The starting design is a 67-residue minibinder against a bacterial spermidine synthase. Its first strand pairs with a strand of the target, its sheet lies against a target helix, and a long loop covers a neighbouring nonpolar patch. All structures and binding effects described here are computed predictions, not experimental results.

Target sequence: MLPWTNLDRATIPGDAGELRLKQRGSEFSIMLGSTELMNSRLSGSEEALAALSCERIAGRKNPGMLVGGLGMGFTLRAALAQLPQDARVVVAELVPAVVEWARGPLADLHGGTLDDPRVDIHLGDVGAIARRSG

Starting binder: RLRDVLRNPPPIGEYADRRPPMWVLAMTVVVDGRRYPAIFIYDLDIDPDRPIEVIVLDADGRIIRIN

Structure prediction before any mutation:
Amino acid sequence: MLPWTNLDRATIPGDAGELRLKQRGSEFSIMLGSTELMNSRLSGSEEALAALSCERIAGRKNPGMLVGGLGMGFTLRAALAQLPQDARVVVAELVPAVVEWARGPLADLHGGTLDDPRVDIHLGDVGAIARRSG
Amino acid sequence: RLRDVLRNPPPIGEYADRRPPMWVLAMTVVVDGRRYPAIFIYDLDIDPDRPIEVIVLDADGRIIRIN
């Protein structure tokens, strides 16, 4: 089994927790403590989220979509594949390091989506915060 | 909690303007290490502070809640 390599870590604004970006071969993981928040190998729920979102606004002129959290970029990439060219997509990401990772070590995973003219990246809290056991 | 997010949806007015009036917020809520994809649908002509529809999925893609 190949070991995980820690690539970076970042504090979460307004939270005591810390995100850690890890790599093993071609696989990436974002951890909060012992919890894996995101990984590069499972994208089905993110793709379903994008498909359902696009379905709900299908046929609208200048549709608007707000994506809460950039993550590994799967939701954004799937949405851009389905949205018309006059759509506006805003991504709200709380942790600045996640955007930096998307432009750096995760750039190939994101696939150029951050440069799509329909996309605006906004650093902000949309209200969802990961929580270790309660 | 998941219920708290559904009762207090994020105010999207800082990110969305009233043209177009229909916006979808797509996000994943994590509770106790479990991931719940969620969709909040807003019609800003009806109510900019409350979604007209909320759909929550489990990890297998099954709908848990429709509002």

Binder V24 and A26 form backbone hydrogen bonds with target G64, L66 and G68. Along the helix, binder P37, I39 and I55 cover target L49 and L52, while loop residues I12 and Y15 meet target L66. Salt bridges join binder D17, R35 and E53 to target R88, E46 and R56, respectively. Each design is made from, and compared with, the best so far, called the reference. All mutations are in the binder.

The first design carries Y15→F/R35→T. Y15 lies against target L66, V90, A92 and H122, and R35 bonds to target E46 and the L37 backbone. Predicted binding is about the same, and neither mutation is kept. F15 trades target V90 and H122 for V126 and I129, while T35 simply rests on target L37, so gains and losses may cancel.

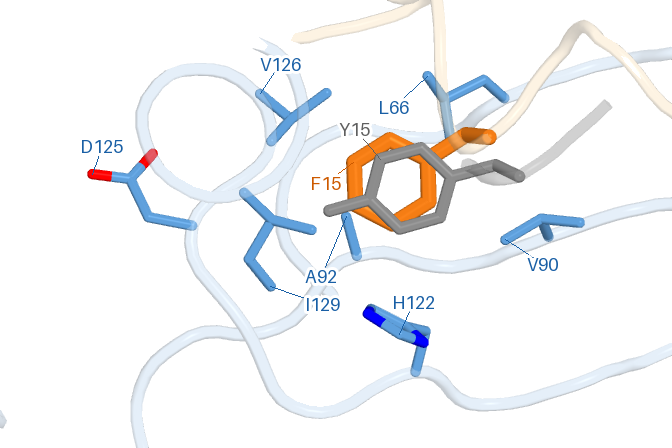
Y15→F is shown with target L66, A92, V126 and I129, with the old side chain gray, the new one orange and the target blue. Throughout, dashed lines are the polar contacts of just the one model drawn; only those that persist from model to model count as bonds in the text.

P20→S replaces a loop proline that touches target N62 and P63. The result is a better predicted binder and becomes the reference. Serine forms a hydrogen bond to the target N62 backbone, which proline's side chain cannot do and which may explain the gain.

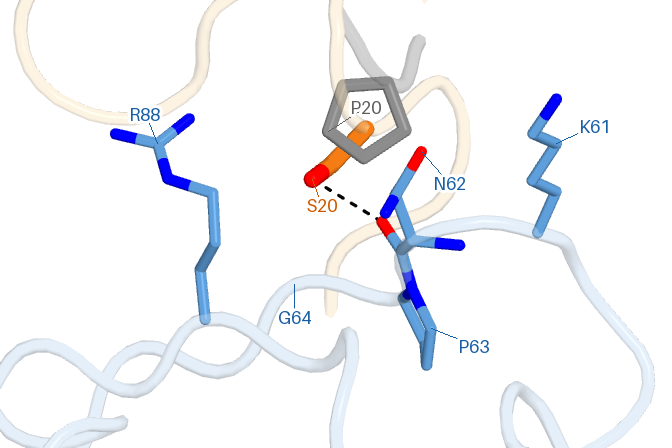
P20→S is shown beside target K61, N62 and P63.

I66→F changes a fourth-strand residue with no lasting target contact. The prediction hardly moves, and the reference stands. Phenylalanine likewise stays clear of the target.

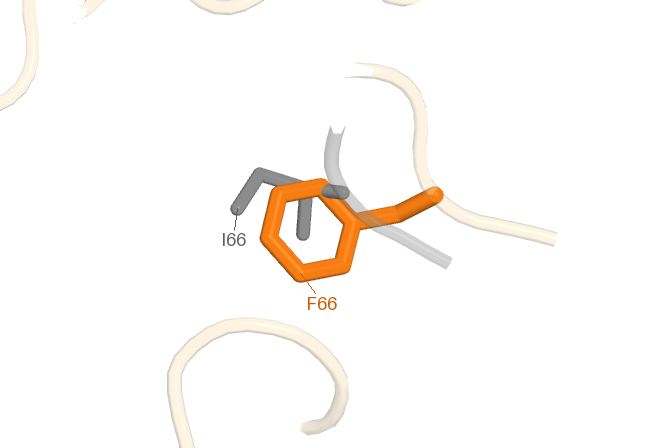
I66→F is shown with no target residue near enough to draw.

In R19→Q/M27→R, the original R19 sits near the like charge of target R88, and M27 only grazes target L49 and G68. This is a comparable predicted binder and is not adopted. The Q19 backbone bonds to target N62, and R27 remains marginal. Removing the charge repulsion brings no evident net benefit in this pair.

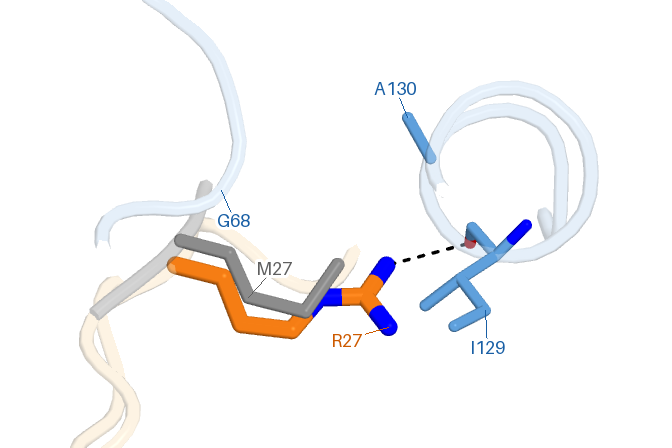
M27→R is shown with target G68, I129 and A130.

M22→I/L25→A alters the first strand, where M22 contacts target R60 and L25 contacts target L66 and V126. A far better predicted binder results, and both mutations are carried forward. I22 adds target I57, A25 keeps only target L66, and the binder shifts: P11 and M27 reach target V126, and Y15 bonds to the target D125 backbone. The smaller residue at 25 may allow this reseating, although the two contributions are not separated.

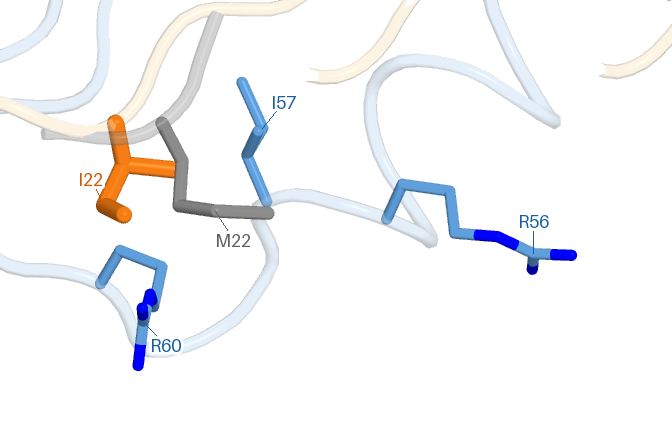
M22→I is shown against target R56, I57 and R60.

V24→P/P37→G replaces a valine touching target S53, I57 and M65 and a proline resting on target L49. The design is neither a better nor a poorer predicted binder, so the reference holds. P24 keeps the valine's side-chain contacts but, lacking an amide hydrogen, loses the backbone bond to target G64. G37 largely lets go of target L49.

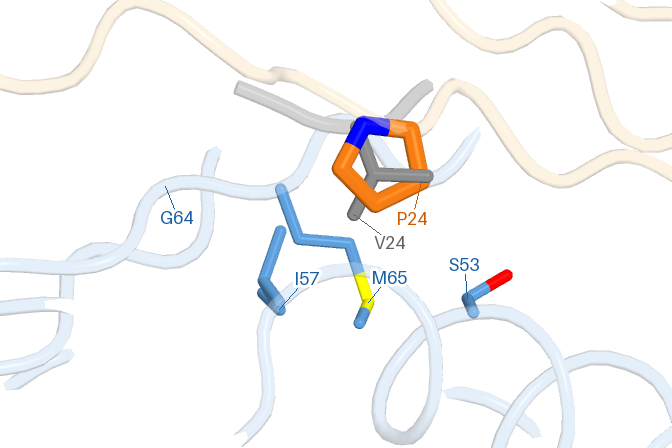
V24→P is shown with target S53, I57, G64 and M65.

A26→V enlarges a residue whose backbone pairs with target L66 and G68. It gives a poorer predicted binder and is dropped. Valine keeps the pairing and adds target L49 and M65, while binder V31 loses target I129. A branched side chain may crowd this site despite the added contacts.

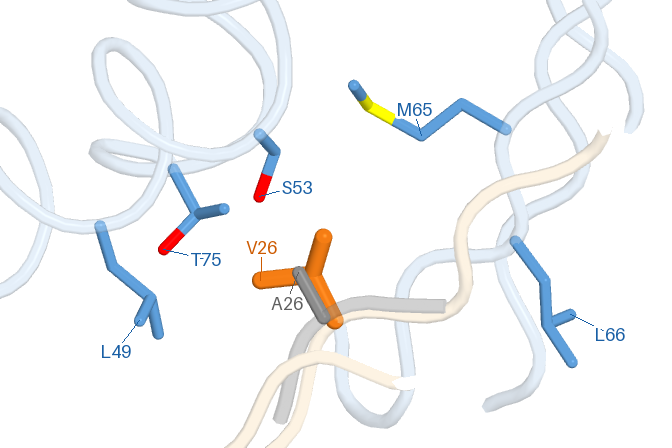
A26→V is shown among target L49, M65 and L66.

R1→N/V24→P combines a change at the N-terminus, which makes no steady contact, with replacement of the valine facing target S53, I57 and M65. This better predicted binder becomes the reference. N1 stays off the target, and P24 again keeps those contacts without the bond to target G64. Binder P10 and Y15 gain target V126, though Y15 and I22 each lose a hydrogen bond. Proline is the likelier contributor, perhaps masked earlier by P37→G, but it is not tested alone.

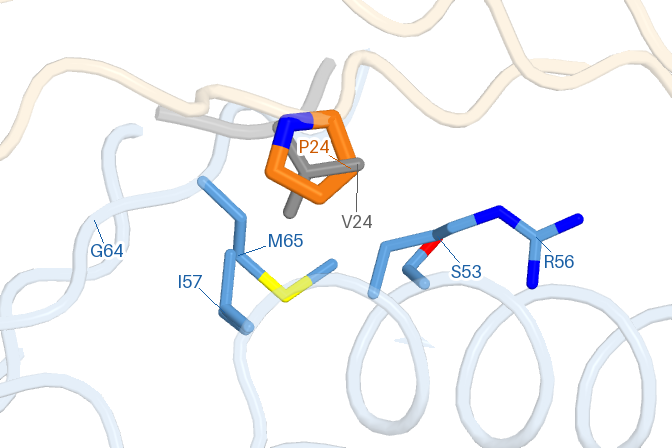
V24→P is shown with target S53, R56, I57 and M65.

Y15→W/A25→L enlarges two residues that share target L66, with Y15 also touching target V90, A92, H122 and V126. The pair makes a poorer predicted binder and is not kept. W15 exchanges target V90 for G124, and L25 reaches target V126 as binder P11 loses it. The extra bulk plausibly displaces the loop.

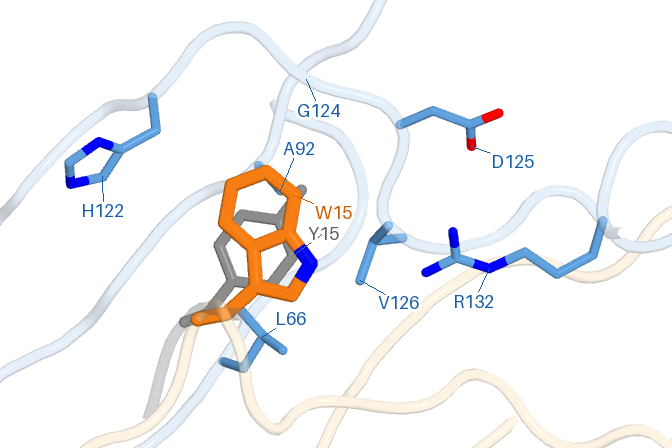
Y15→W is shown over target L66, A92, H122, G124 and V126.

I39→S replaces a second-strand isoleucine that covers target L49 and L52. The design is a far poorer predicted binder, and I39 stays. No reliable binding arrangement emerges, probably because a small polar side chain cannot bury the two leucines.

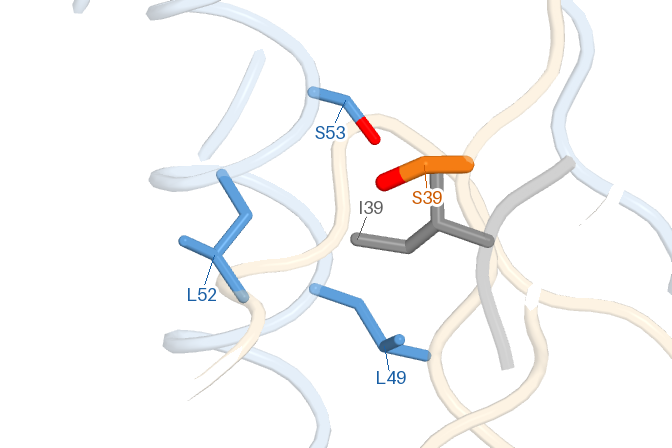
I39→S is overlaid on the reference pose beside target L49, L52 and S53.

D17→T/L57→K removes a salt bridge to target R88 and a leucine contact with target L52. It yields a far poorer predicted binder and is set aside. The binder cannot be placed with confidence. Loss of the ion pair, a new charge beside the helix's leucines, or both could be responsible.

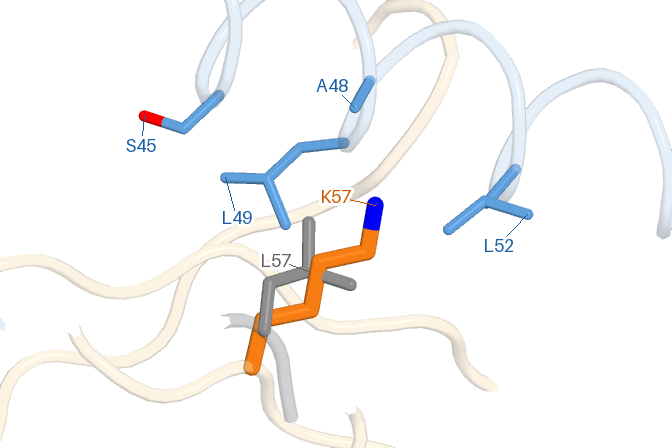
L57→K is overlaid on the reference pose near target A48, L49 and L52.

In A25→L/P37→G, the alanine touches target L66 and the proline touches target S45 and L49. The reference remains the better predicted binder. L25 gains no partner, G37 scarcely reaches the helix, and binder P11 and M27 lose target V126. Both designs that restore L25 thus pull P11 away, suggesting that leucine is too large, though glycine may add to the cost.

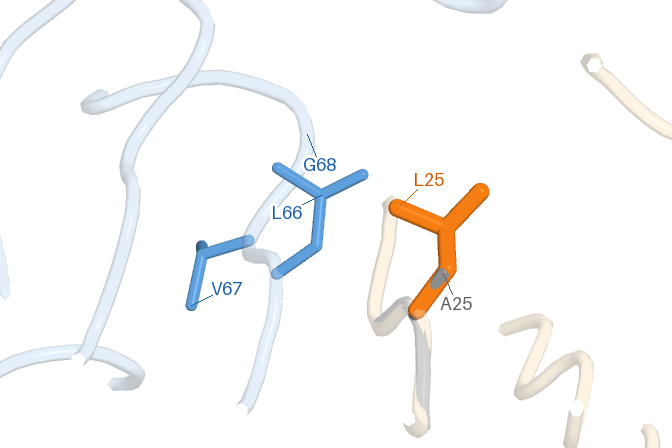
A25→L is shown next to target L66, V67 and G68.

D17→E lengthens the acidic side chain paired with target R88. Predicted binding is essentially unchanged, and D17 is retained. Glutamate preserves the salt bridge and lies against the arginine, but it also approaches the like charge of target D120, which may offset any gain.

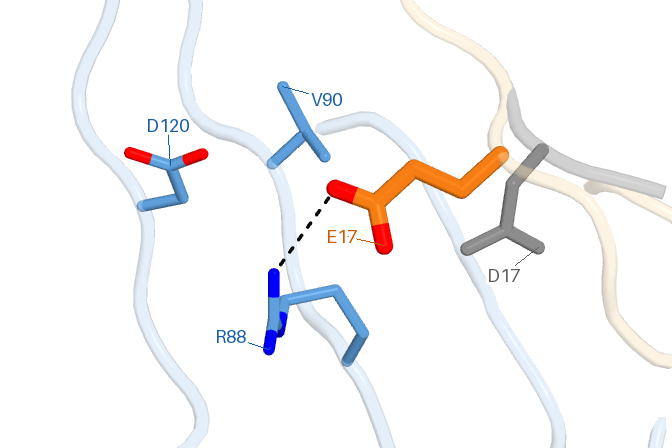
D17→E is shown with target R88, V90 and D120.

I12→Y/R35→M changes a loop residue on target L66 and the arginine bonded to target E46 and the L37 backbone. The outcome is a far poorer predicted binder, which is discarded. Y12 finds no steady partner, binder P10 and P11 leave target V126, and M35 touches target L37 without either polar bond. Since R35→T is tolerated in an earlier pair, disruption of the loop seems the likelier cause.

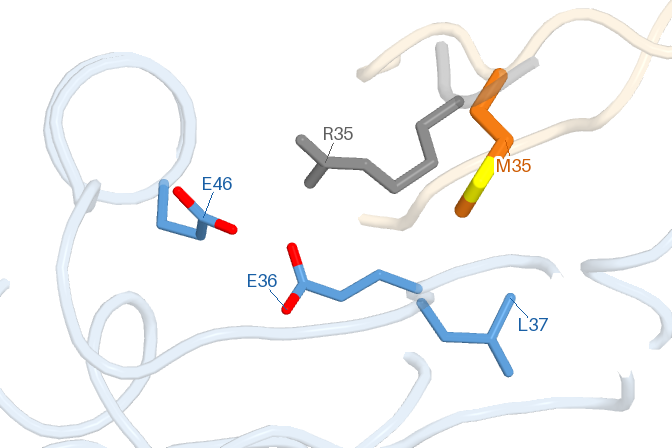
R35→M is shown beside target E36, L37 and E46.

M27→R is next made alone, in a reference where M27 contacts target G68, V126 and A128. It produces a far poorer predicted binder, so methionine stays. Arginine makes no lasting contact, and the bridge from binder R35 to target E46 is lost. The earlier tolerance of this mutation probably reflects a pose in which M27 had little contact to lose.

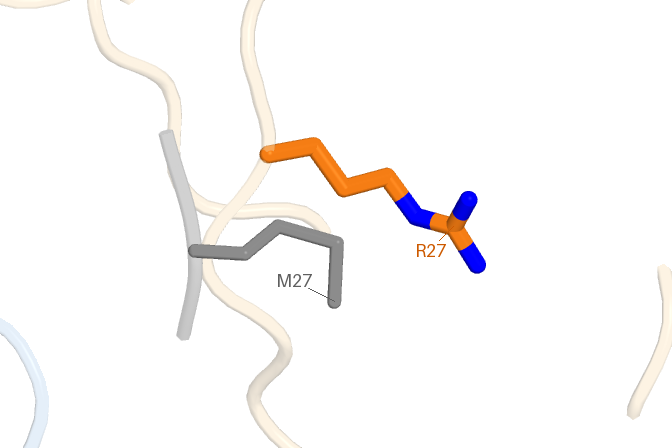
M27→R is shown with the reference binder overlaid on the new pose and no target residue near enough to draw.

I22→W puts a large ring where isoleucine meets target I57 and R60. As a predicted binder it is far poorer, and it is not kept. Tryptophan retains target R60 but loses I57, suggesting that a compact aliphatic side chain fits the end of the helix more closely.

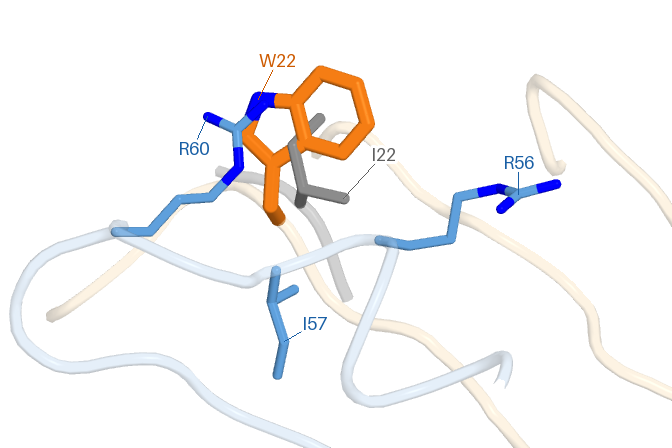
I22→W is shown against target R56, I57 and R60.

W23→S/A38→I alters a tryptophan lying across target G64, M65 and V90 and an alanine that only brushes target L49. The design is a far poorer predicted binder and is dropped. S23 makes little contact, I38 adds nothing, and binder D17 loses its bridge to target R88. Loss of the broad indole surface is the probable cause, though an effect of I38 is not excluded.

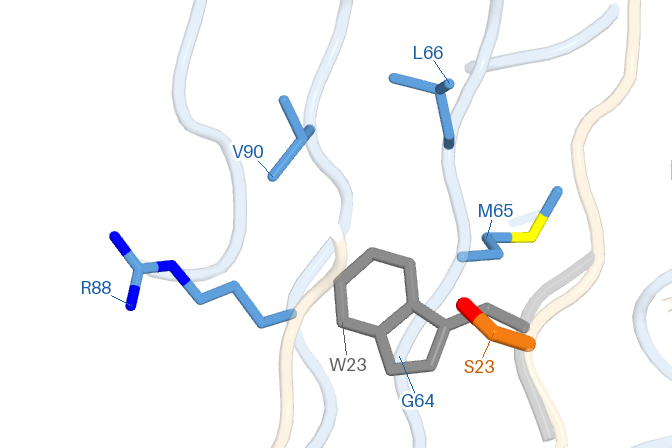
W23→S is shown with target G64, M65, R88 and V90.

A26→V/E53→R changes the strand-pairing alanine beside target L49 and the glutamate bridged to target R56. A poorer predicted binder results, leaving the reference in place. V26 adds target M65 and V67, while R53 faces target R56 with a like charge. Repulsion may contribute, but A26→V is already unfavourable alone.

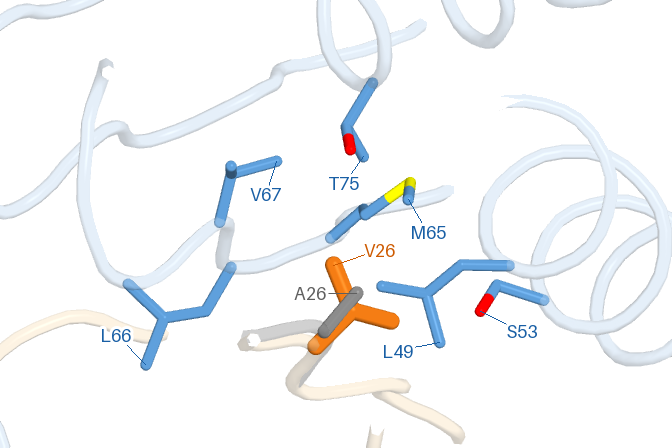
A26→V is shown among target L49, M65, L66 and V67.

The best design overall carries R1→N/P20→S/M22→I/V24→P/L25→A. It is a far better predicted binder than the start, and its interface is modelled with confidence.

Final binder: NLRDVLRNPPPIGEYADRRSPIWPAAMTVVVDGRRYPAIFIYDLDIDPDRPIEVIVLDADGRIIRIN

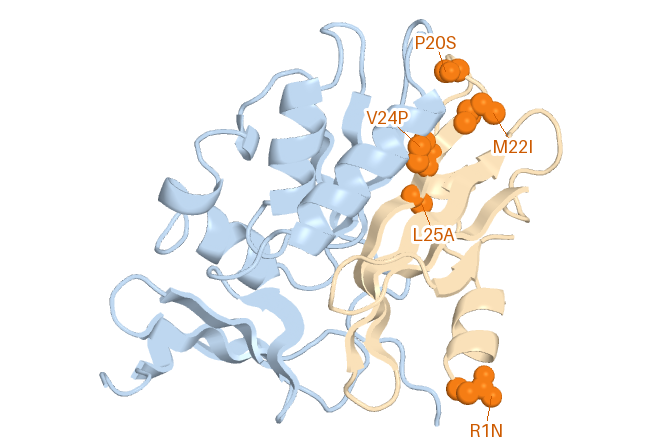
The final complex is shown with the target pale blue, the binder pale orange and the side chains that differ from the start as orange spheres.

Against this target, the predictions favour a binder strand paired with target L66 and G68 and carrying closely sized side chains: isoleucine at 22, a broad aromatic at 23, proline or valine at 24, alanine at 25 and 26, and nonpolar methionine at 27. On one side, hydrophobic I39, supported by P37 and L57, covers target L49 and L52. On the other, the binder loop bearing P10, P11, I12 and Y15 covers target L66 and V126, with serine preferred to proline at 20. Acidic residues at 17 and 53 and arginine at 35 complement the target's charges, although their individual value is not isolated. The predictions disfavour added bulk at 22 and 26 and probably at 12 and 25, a small polar residue at 39 and probably at 23, and a positive charge at 27 once that position is engaged, and possibly at 53 and 57.